An aspartate, set in a loop between a serine and a leucine, marks this site on the thiol peroxidase of a Gammaproteobacteria bacterium. The binder is a helical miniprotein of 86 residues. All structures and binding effects here come from computation, not from measurement.

Target: MAKVTLKGNEVNTNSNIVEVGSSAPNFVLVDSELNDVNLENFSGKNKILSIVPSLDTPVCQKSTKIFNEKVNDLDDTVMLIVSSDLPFAMKRFCTLESLENVIPVSMMRSRNFAKDYGVLLVDGPLSGITTRAIVTISKDNKILHSELVSEIADEPNYQAALDSIK

Starting binder: GYDKEYIENFLPQVRAFLYLYKFEPGDEYFESQFKGSFEEIVEDEEKLEKFYELVEKLKEAGEDREPAYEEALKFAEKAFEEEANQ

The binder meets the target through its first two helices. Edited residues always belong to the binder, and each variant is compared with the incumbent, the best design so far.

## Position 20

Binder Leu20, in helix 1, rests against target Leu126. What does Leu20 to Phe do?

Prediction: The variant is predicted to bind better and becomes the incumbent. Phe20 keeps target Leu126 and also reaches Ser54 and Ile129, so the larger ring probably fills the space between two target loops more fully.

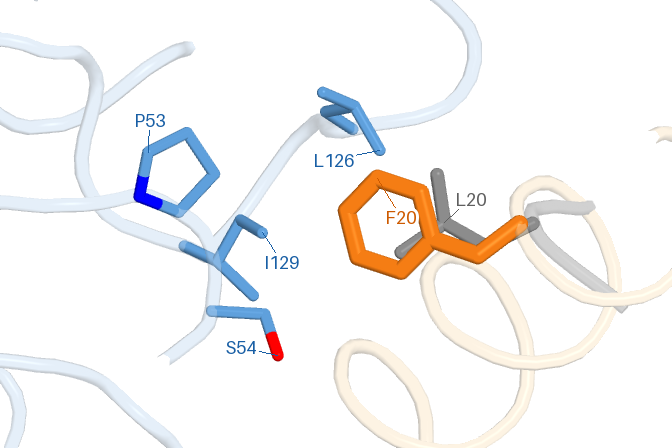
Leu20 to Phe near target Pro53, Ser54, Leu126 and Ile129, with the old side chain gray, the new one orange and the target's residues blue. Dashes in these pictures mark polar contacts in a single prediction; the description keeps to bonds found in a majority of the models.

## Positions 12, 13 and 32

In helix 1, Pro12 lies against target Gly128 and Gln13 hydrogen-bonds to the backbone of target Ser84. Ser32, in helix 2, grazes target Ala89. What follows from Pro12 to Ala, Gln13 to Lys and Ser32 to Glu?

Prediction: This is a far better predicted binder, and all three edits carry forward. Ala12 stays on Gly128, Lys13 keeps the hydrogen bond and adds target Leu86, and Glu32 brushes target Phe88 and Ala89. Binder Glu5 gains salt bridges to target Arg111 and Lys115. Removing a proline may let helix 1 settle, but no edit can be credited alone.

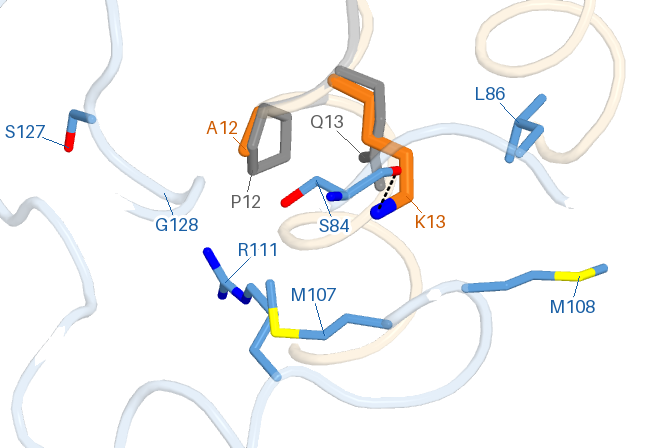
Gln13 to Lys and Pro12 to Ala, with target Ser84, Leu86, Arg111 and Gly128.

## Positions 6 and 28

Tyr6, in helix 1, only skims target Arg109, and Glu28, in helix 2, has no stable partner on the target. How do Tyr6 to Ala and Glu28 to Met fare?

Prediction: The pair is computed to be strongly unfavorable and is dropped. Neither new residue holds a target contact, and the contacts do not explain so large a loss.

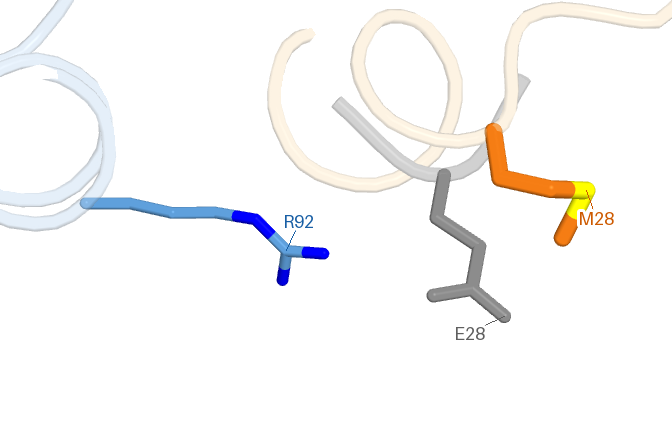
Glu28 to Met, with target Arg92.

## Positions 20 and 27

Phe20 sits on target Ser54 and Leu126, while Asp27, in the loop after helix 1, is near the like charge of target Asp56. What comes of Phe20 to Val with Asp27 to Gln?

Prediction: By the model, the variant is much less likely to bind, and the incumbent stays. No reliable bound arrangement emerges. Valine may be too short to span the target loops, outweighing any relief of repulsion, though the edits are not separated.

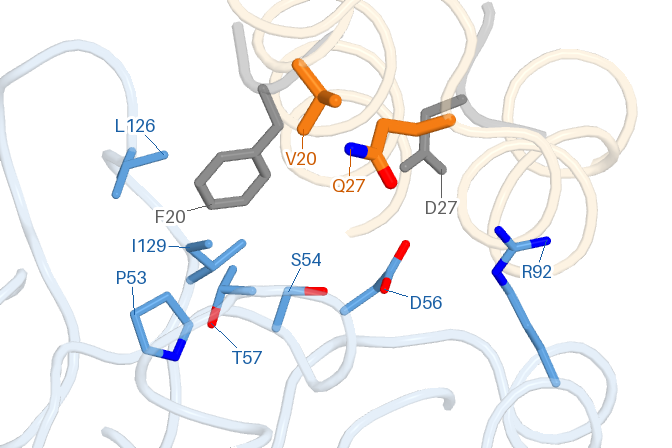
Phe20 to Val and Asp27 to Gln, laid onto the incumbent's pose, with target Ser54, Asp56 and Leu126.

## Positions 5 and 13

In helix 1, Glu5 pairs with target Arg111 and Lys115, and Lys13 meets the target's Ser84 backbone and Leu86. What happens with Glu5 to Ala and Lys13 to Gln?

Prediction: The variant is far inferior by the score and is set aside. Ala5 loses both salt bridges, and Gln13 merely leans on Ser84. The missing charge pairing is a plausible cause, although position 13 may contribute.

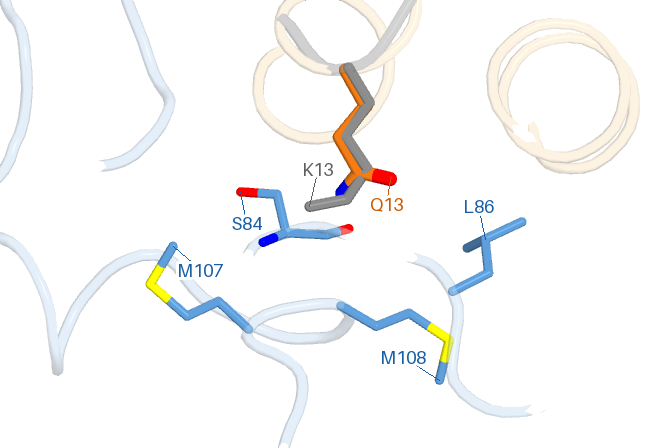
Lys13 to Gln, with target Ser84, Leu86, Met107 and Met108.

## Positions 23 and 37

Phe23, in helix 1, brushes target Lys7, and Ser37, in helix 2, brushes target Leu86. What is the effect of Phe23 to Leu and Ser37 to Ala?

Prediction: The edits are computed to be favorable, and both join the incumbent. Their own contacts remain faint, but binder Asn9 gains a hydrogen bond to the target's Met107 backbone and binder Phe10 reaches Leu86. Both new residues suit helices, so the benefit may be an indirect improvement in seating.

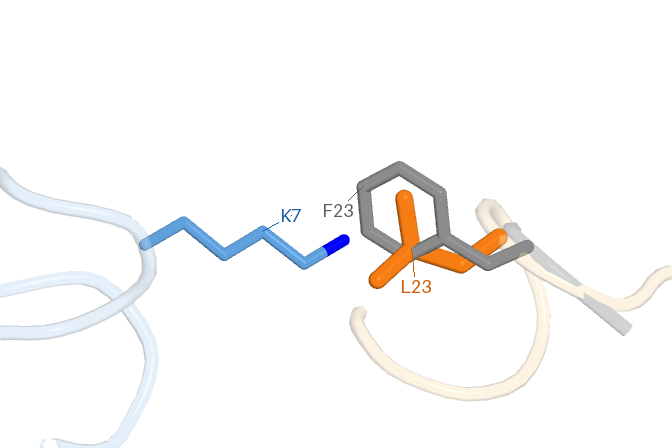
Phe23 to Leu, with target Lys7.

## Positions 5 and 30

Glu5 bridges to target Arg111 and Lys115, and Phe30, in helix 2, lies against target Asp56. Where do Glu5 to Asp and Phe30 to Ala lead?

Prediction: This variant is predicted to bind worse and is not kept. Asp5 retains both salt bridges, whereas Ala30 leaves the target, and binder Tyr29 lets go of target Leu55. Lost packing along helix 2 may be responsible, but the shorter acid is not ruled out.

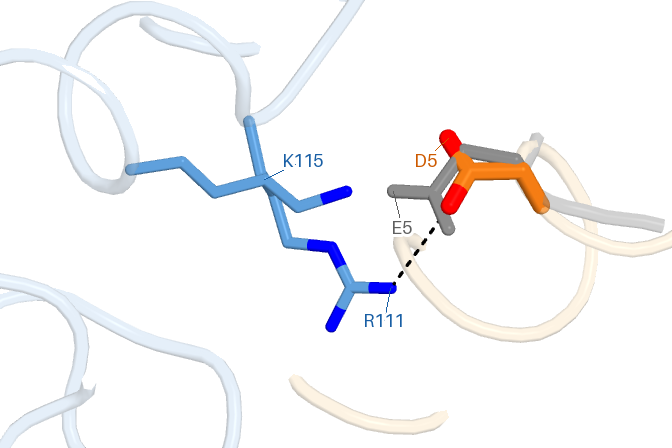
Glu5 to Asp, with target Arg111 and Lys115.

## Position 33

Gln33, in helix 2, nestles against target Asp85, Leu86 and Ala89 and hydrogen-bonds to the Leu86 backbone. What does Gln33 to Glu change?

Prediction: The result is a poorer predicted binder, so Gln33 stays. Glu33 preserves the hydrogen bond but brings a negative charge beside target Asp85. Since the two side chains are nearly the same shape, repulsion is the likely reason.

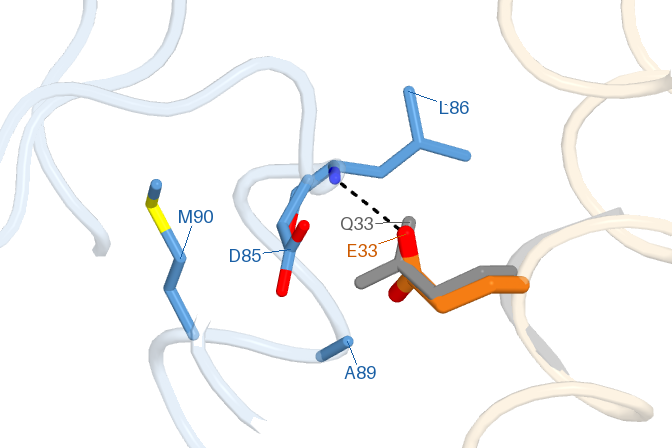
Gln33 to Glu, with target Asp85, Leu86, Ala89 and Met90.

## Positions 10, 50 and 83

Phe10, in helix 1, covers target Leu86 and Met108. Lys50 in helix 3 and Glu83 in helix 4 have no lasting target contact. How do Phe10 to Met, Lys50 to Arg and Glu83 to Ile compare?

Prediction: Together they are computed to be unfavorable, and none is retained. Met10 holds Leu86 but loses Met108, while Arg50 and Ile83 stay off the target. A broad ring may cover this nonpolar patch better, though the other edits could also matter.

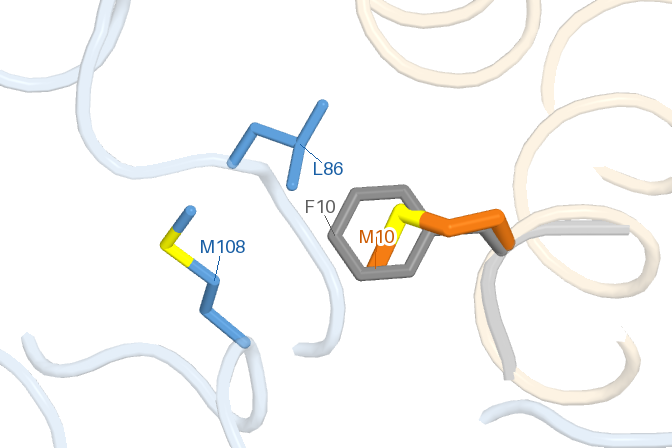
Phe10 to Met, with target Leu86 and Met108.

## Positions 47, 50 and 60

Lys47, Lys50 and Glu60 lie in helix 3, without steady contact with the target. What do Lys47 to Leu, Lys50 to Arg and Glu60 to Asn bring?

Prediction: The model rates the variant less likely to bind, and the incumbent remains. The new residues also stay clear of the target. Binder Glu28 loses target Phe93 and binder Tyr29 loses its hydrogen bond to target Leu55, with no evident link to the edits.

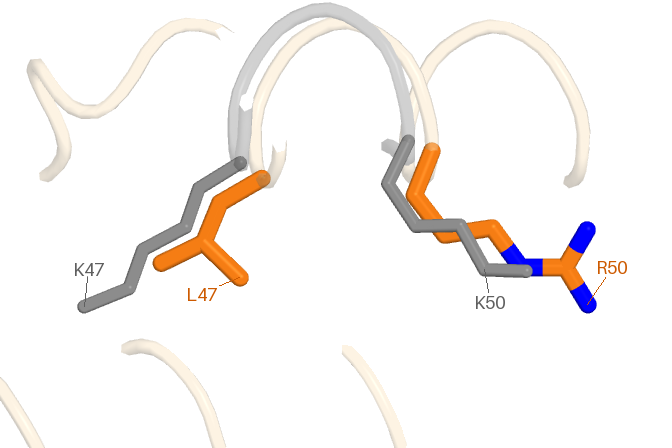
Lys47 to Leu and Lys50 to Arg, with no target residue close enough to draw.

## Position 64

Asp64 sits in a binder loop, with no regular target partner. What is the outcome of Asp64 to Gly?

Prediction: The variant is inferior by the score, so Asp64 remains. Gly64 makes no target contact either. Glycine might loosen the loop, but the contacts offer no direct explanation.

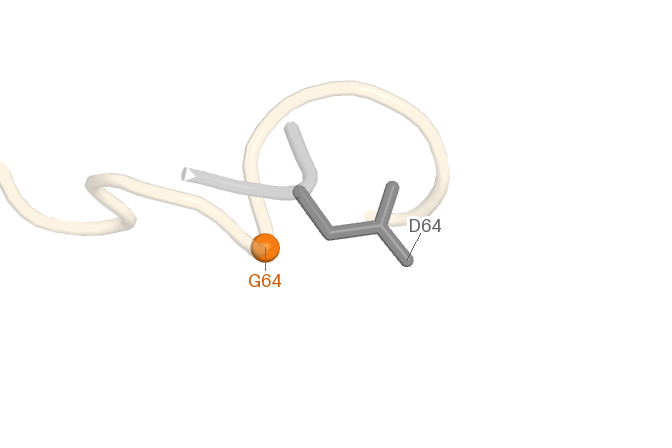
Asp64 to Gly, with no target residue close enough to draw.

## Positions 19, 20 and 29

In helix 1, Tyr19 lies on target Leu6, Pro125 and Leu126, and Phe20 on Ser54 and Leu126. Tyr29, in helix 2, hydrogen-bonds to target Asp85 and the Leu55 backbone, and also touches Asp56, Ala89 and Phe93. What results from Tyr19 to Asp, Phe20 to Tyr and Tyr29 to Phe?

Prediction: The variant is predicted to bind much worse and is discarded. The model cannot place it with confidence. Asp19 would put charge on a nonpolar patch, Tyr20 adds a hydroxyl to accommodate, and Phe29 lacks one for hydrogen bonding; any of these could contribute.

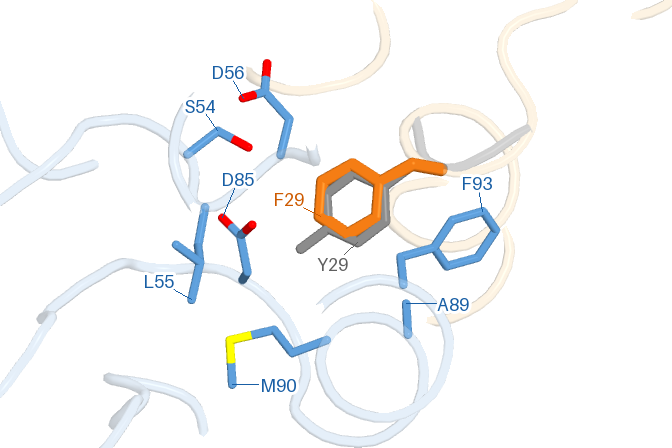
Tyr29 to Phe, laid onto the incumbent's pose, with target Leu55, Asp56, Asp85 and Phe93.

## Positions 8, 28 and 29

Glu8, in helix 1, grazes target Arg111. Glu28 now rests on target Phe93, and Tyr29 sits among target Leu55, Asp56 and Asp85. What about Glu8 to Asn, Glu28 to Lys and Tyr29 to Glu?

Prediction: A far poorer predicted binder results, leaving the incumbent in place. Its position on the target is uncertain. Trading a ring for an acid near two target aspartates is a plausible cause, though not an isolated one.

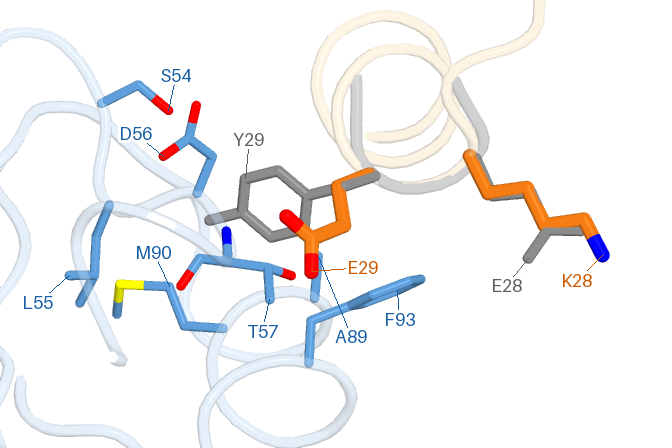
Tyr29 to Glu and Glu28 to Lys, laid onto the incumbent's pose, with target Leu55, Asp56, Ala89 and Phe93.

## Position 12

Ala12, in helix 1, lies against target Gly128. How does Ala12 to Phe fare?

Prediction: The edit is computed to be highly unfavorable, and Ala12 stays. Phe12 touches Gly128 and target Arg111, but binder Glu5 loses both salt bridges and binder Asn9 loses its bond to target Met107. The ring probably wedges the start of helix 1 away from the target.

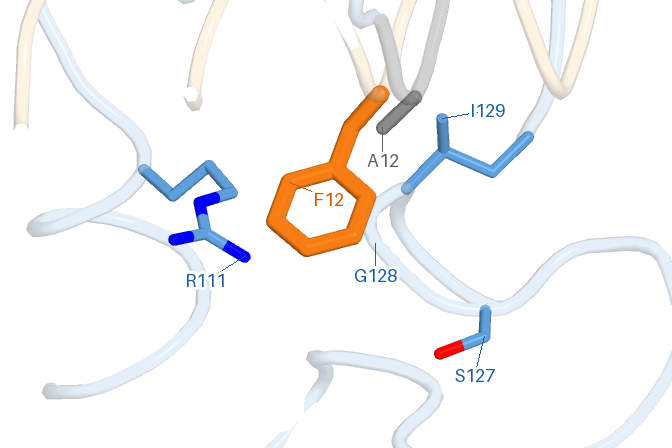
Ala12 to Phe, with target Arg111, Ser127, Gly128 and Ile129.

## Positions 12, 33 and 37

Ala12 meets target Gly128, Gln33 bonds to the target's Leu86 backbone, and Ala37 skims that same leucine. What follows from Ala12 to Gln, Gln33 to Tyr and Ala37 to Leu?

Prediction: By the model, binding is far less likely, and the edits are dropped. No dependable complex is found. All three side chains grow, so crowding is a reasonable guess, consistent with the result for Phe12.

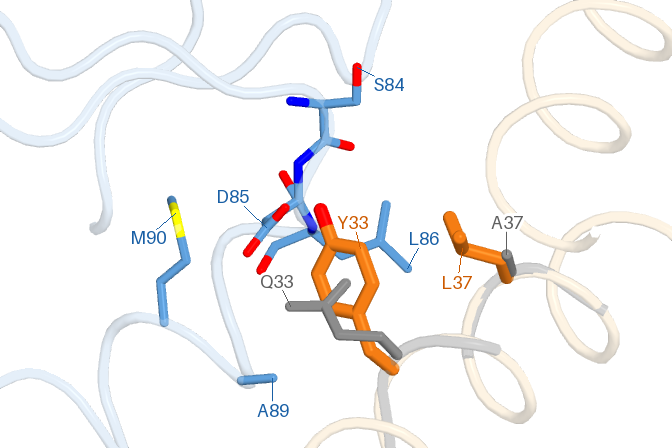
Gln33 to Tyr and Ala37 to Leu, laid onto the incumbent's pose, with target Asp85, Leu86, Ala89 and Met90.

## Position 13

Lys13 hydrogen-bonds to the target's Ser84 backbone and lies along Leu86. What does Lys13 to Met do?

Prediction: The variant is about level by the score, and the incumbent keeps its place. Met13 holds Leu86 without the hydrogen bond. Packing by a long side chain may therefore suffice here, which would fit the earlier Gln13 losing alongside Ala5 without touching Leu86.

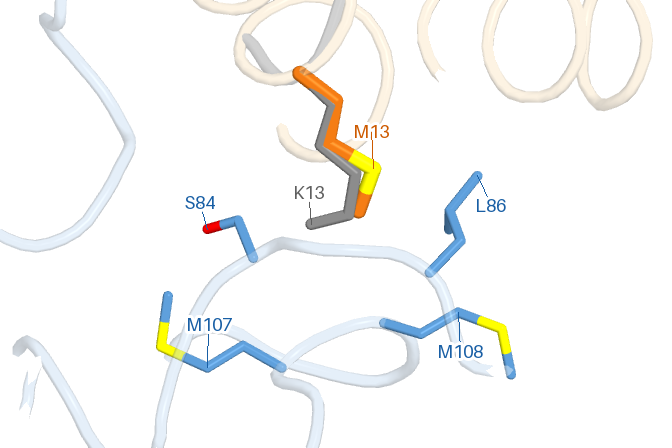
Lys13 to Met, with target Ser84, Leu86, Met107 and Met108.

## Positions 5 and 75

Glu5 pairs with target Arg111 and Lys115, while Phe75, in helix 4, has no stable target contact. What comes of Glu5 to Asp with Phe75 to Tyr?

Prediction: The variant is predicted to bind worse and is not adopted. Asp5 now only grazes Arg111, and Tyr75 stays off the target. Aspartate kept both bridges in an earlier variant, so its reach may be marginal, or Tyr75 may shift the binder's fold.

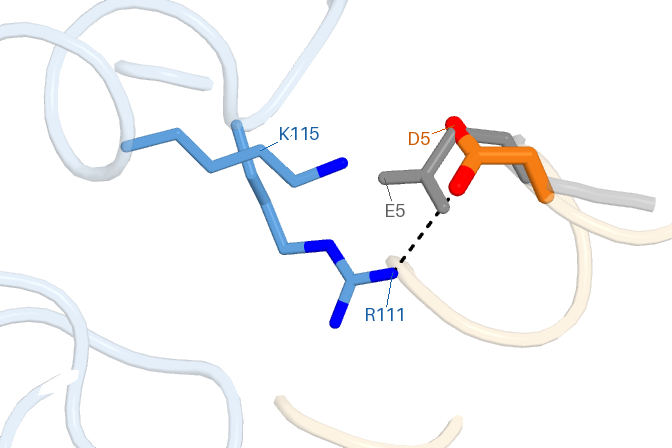
Glu5 to Asp, with target Arg111 and Lys115.

## What this target wants

The best design carries Pro12 to Ala, Gln13 to Lys, Leu20 to Phe, Phe23 to Leu, Ser32 to Glu and Ser37 to Ala. It is predicted to bind far better than the start, with a confidently modelled interface.

Final binder: GYDKEYIENFLAKVRAFLYFYKLEPGDEYFEEQFKGAFEEIVEDEEKLEKFYELVEKLKEAGEDREPAYEEALKFAEKAFEEEANQ

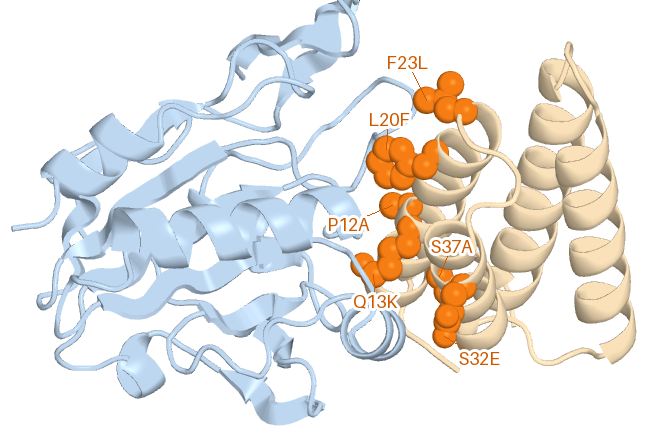
The final complex, with the target pale blue, the binder pale orange and side chains that differ from the start as orange spheres.

On binder helix 1, the predictions favor a small residue at 12 against target Gly128, Phe20 between target Ser54 and Leu126, and a long side chain at 13, Lys or Met, on target Leu86. With less certainty, since they were only edited in combination, they favor Glu5 for target Arg111 and Lys115, Phe10 over target Leu86 and Met108, and Tyr19 on target Leu6, Pro125 and Leu126.

On helix 2, they favor neutral Gln33 beside target Asp85. Tyr29, with its ring and hydrogen bonds, and Phe30 against target Asp56 also appear worth keeping, and Glu32 pairs with target Arg92 in the final model.

The predictions argue against bulk at position 12, an acid facing target Asp85, and probably the removal of interface rings. Even positions away from the target call for care, as edits confined to them were computed to be unfavorable.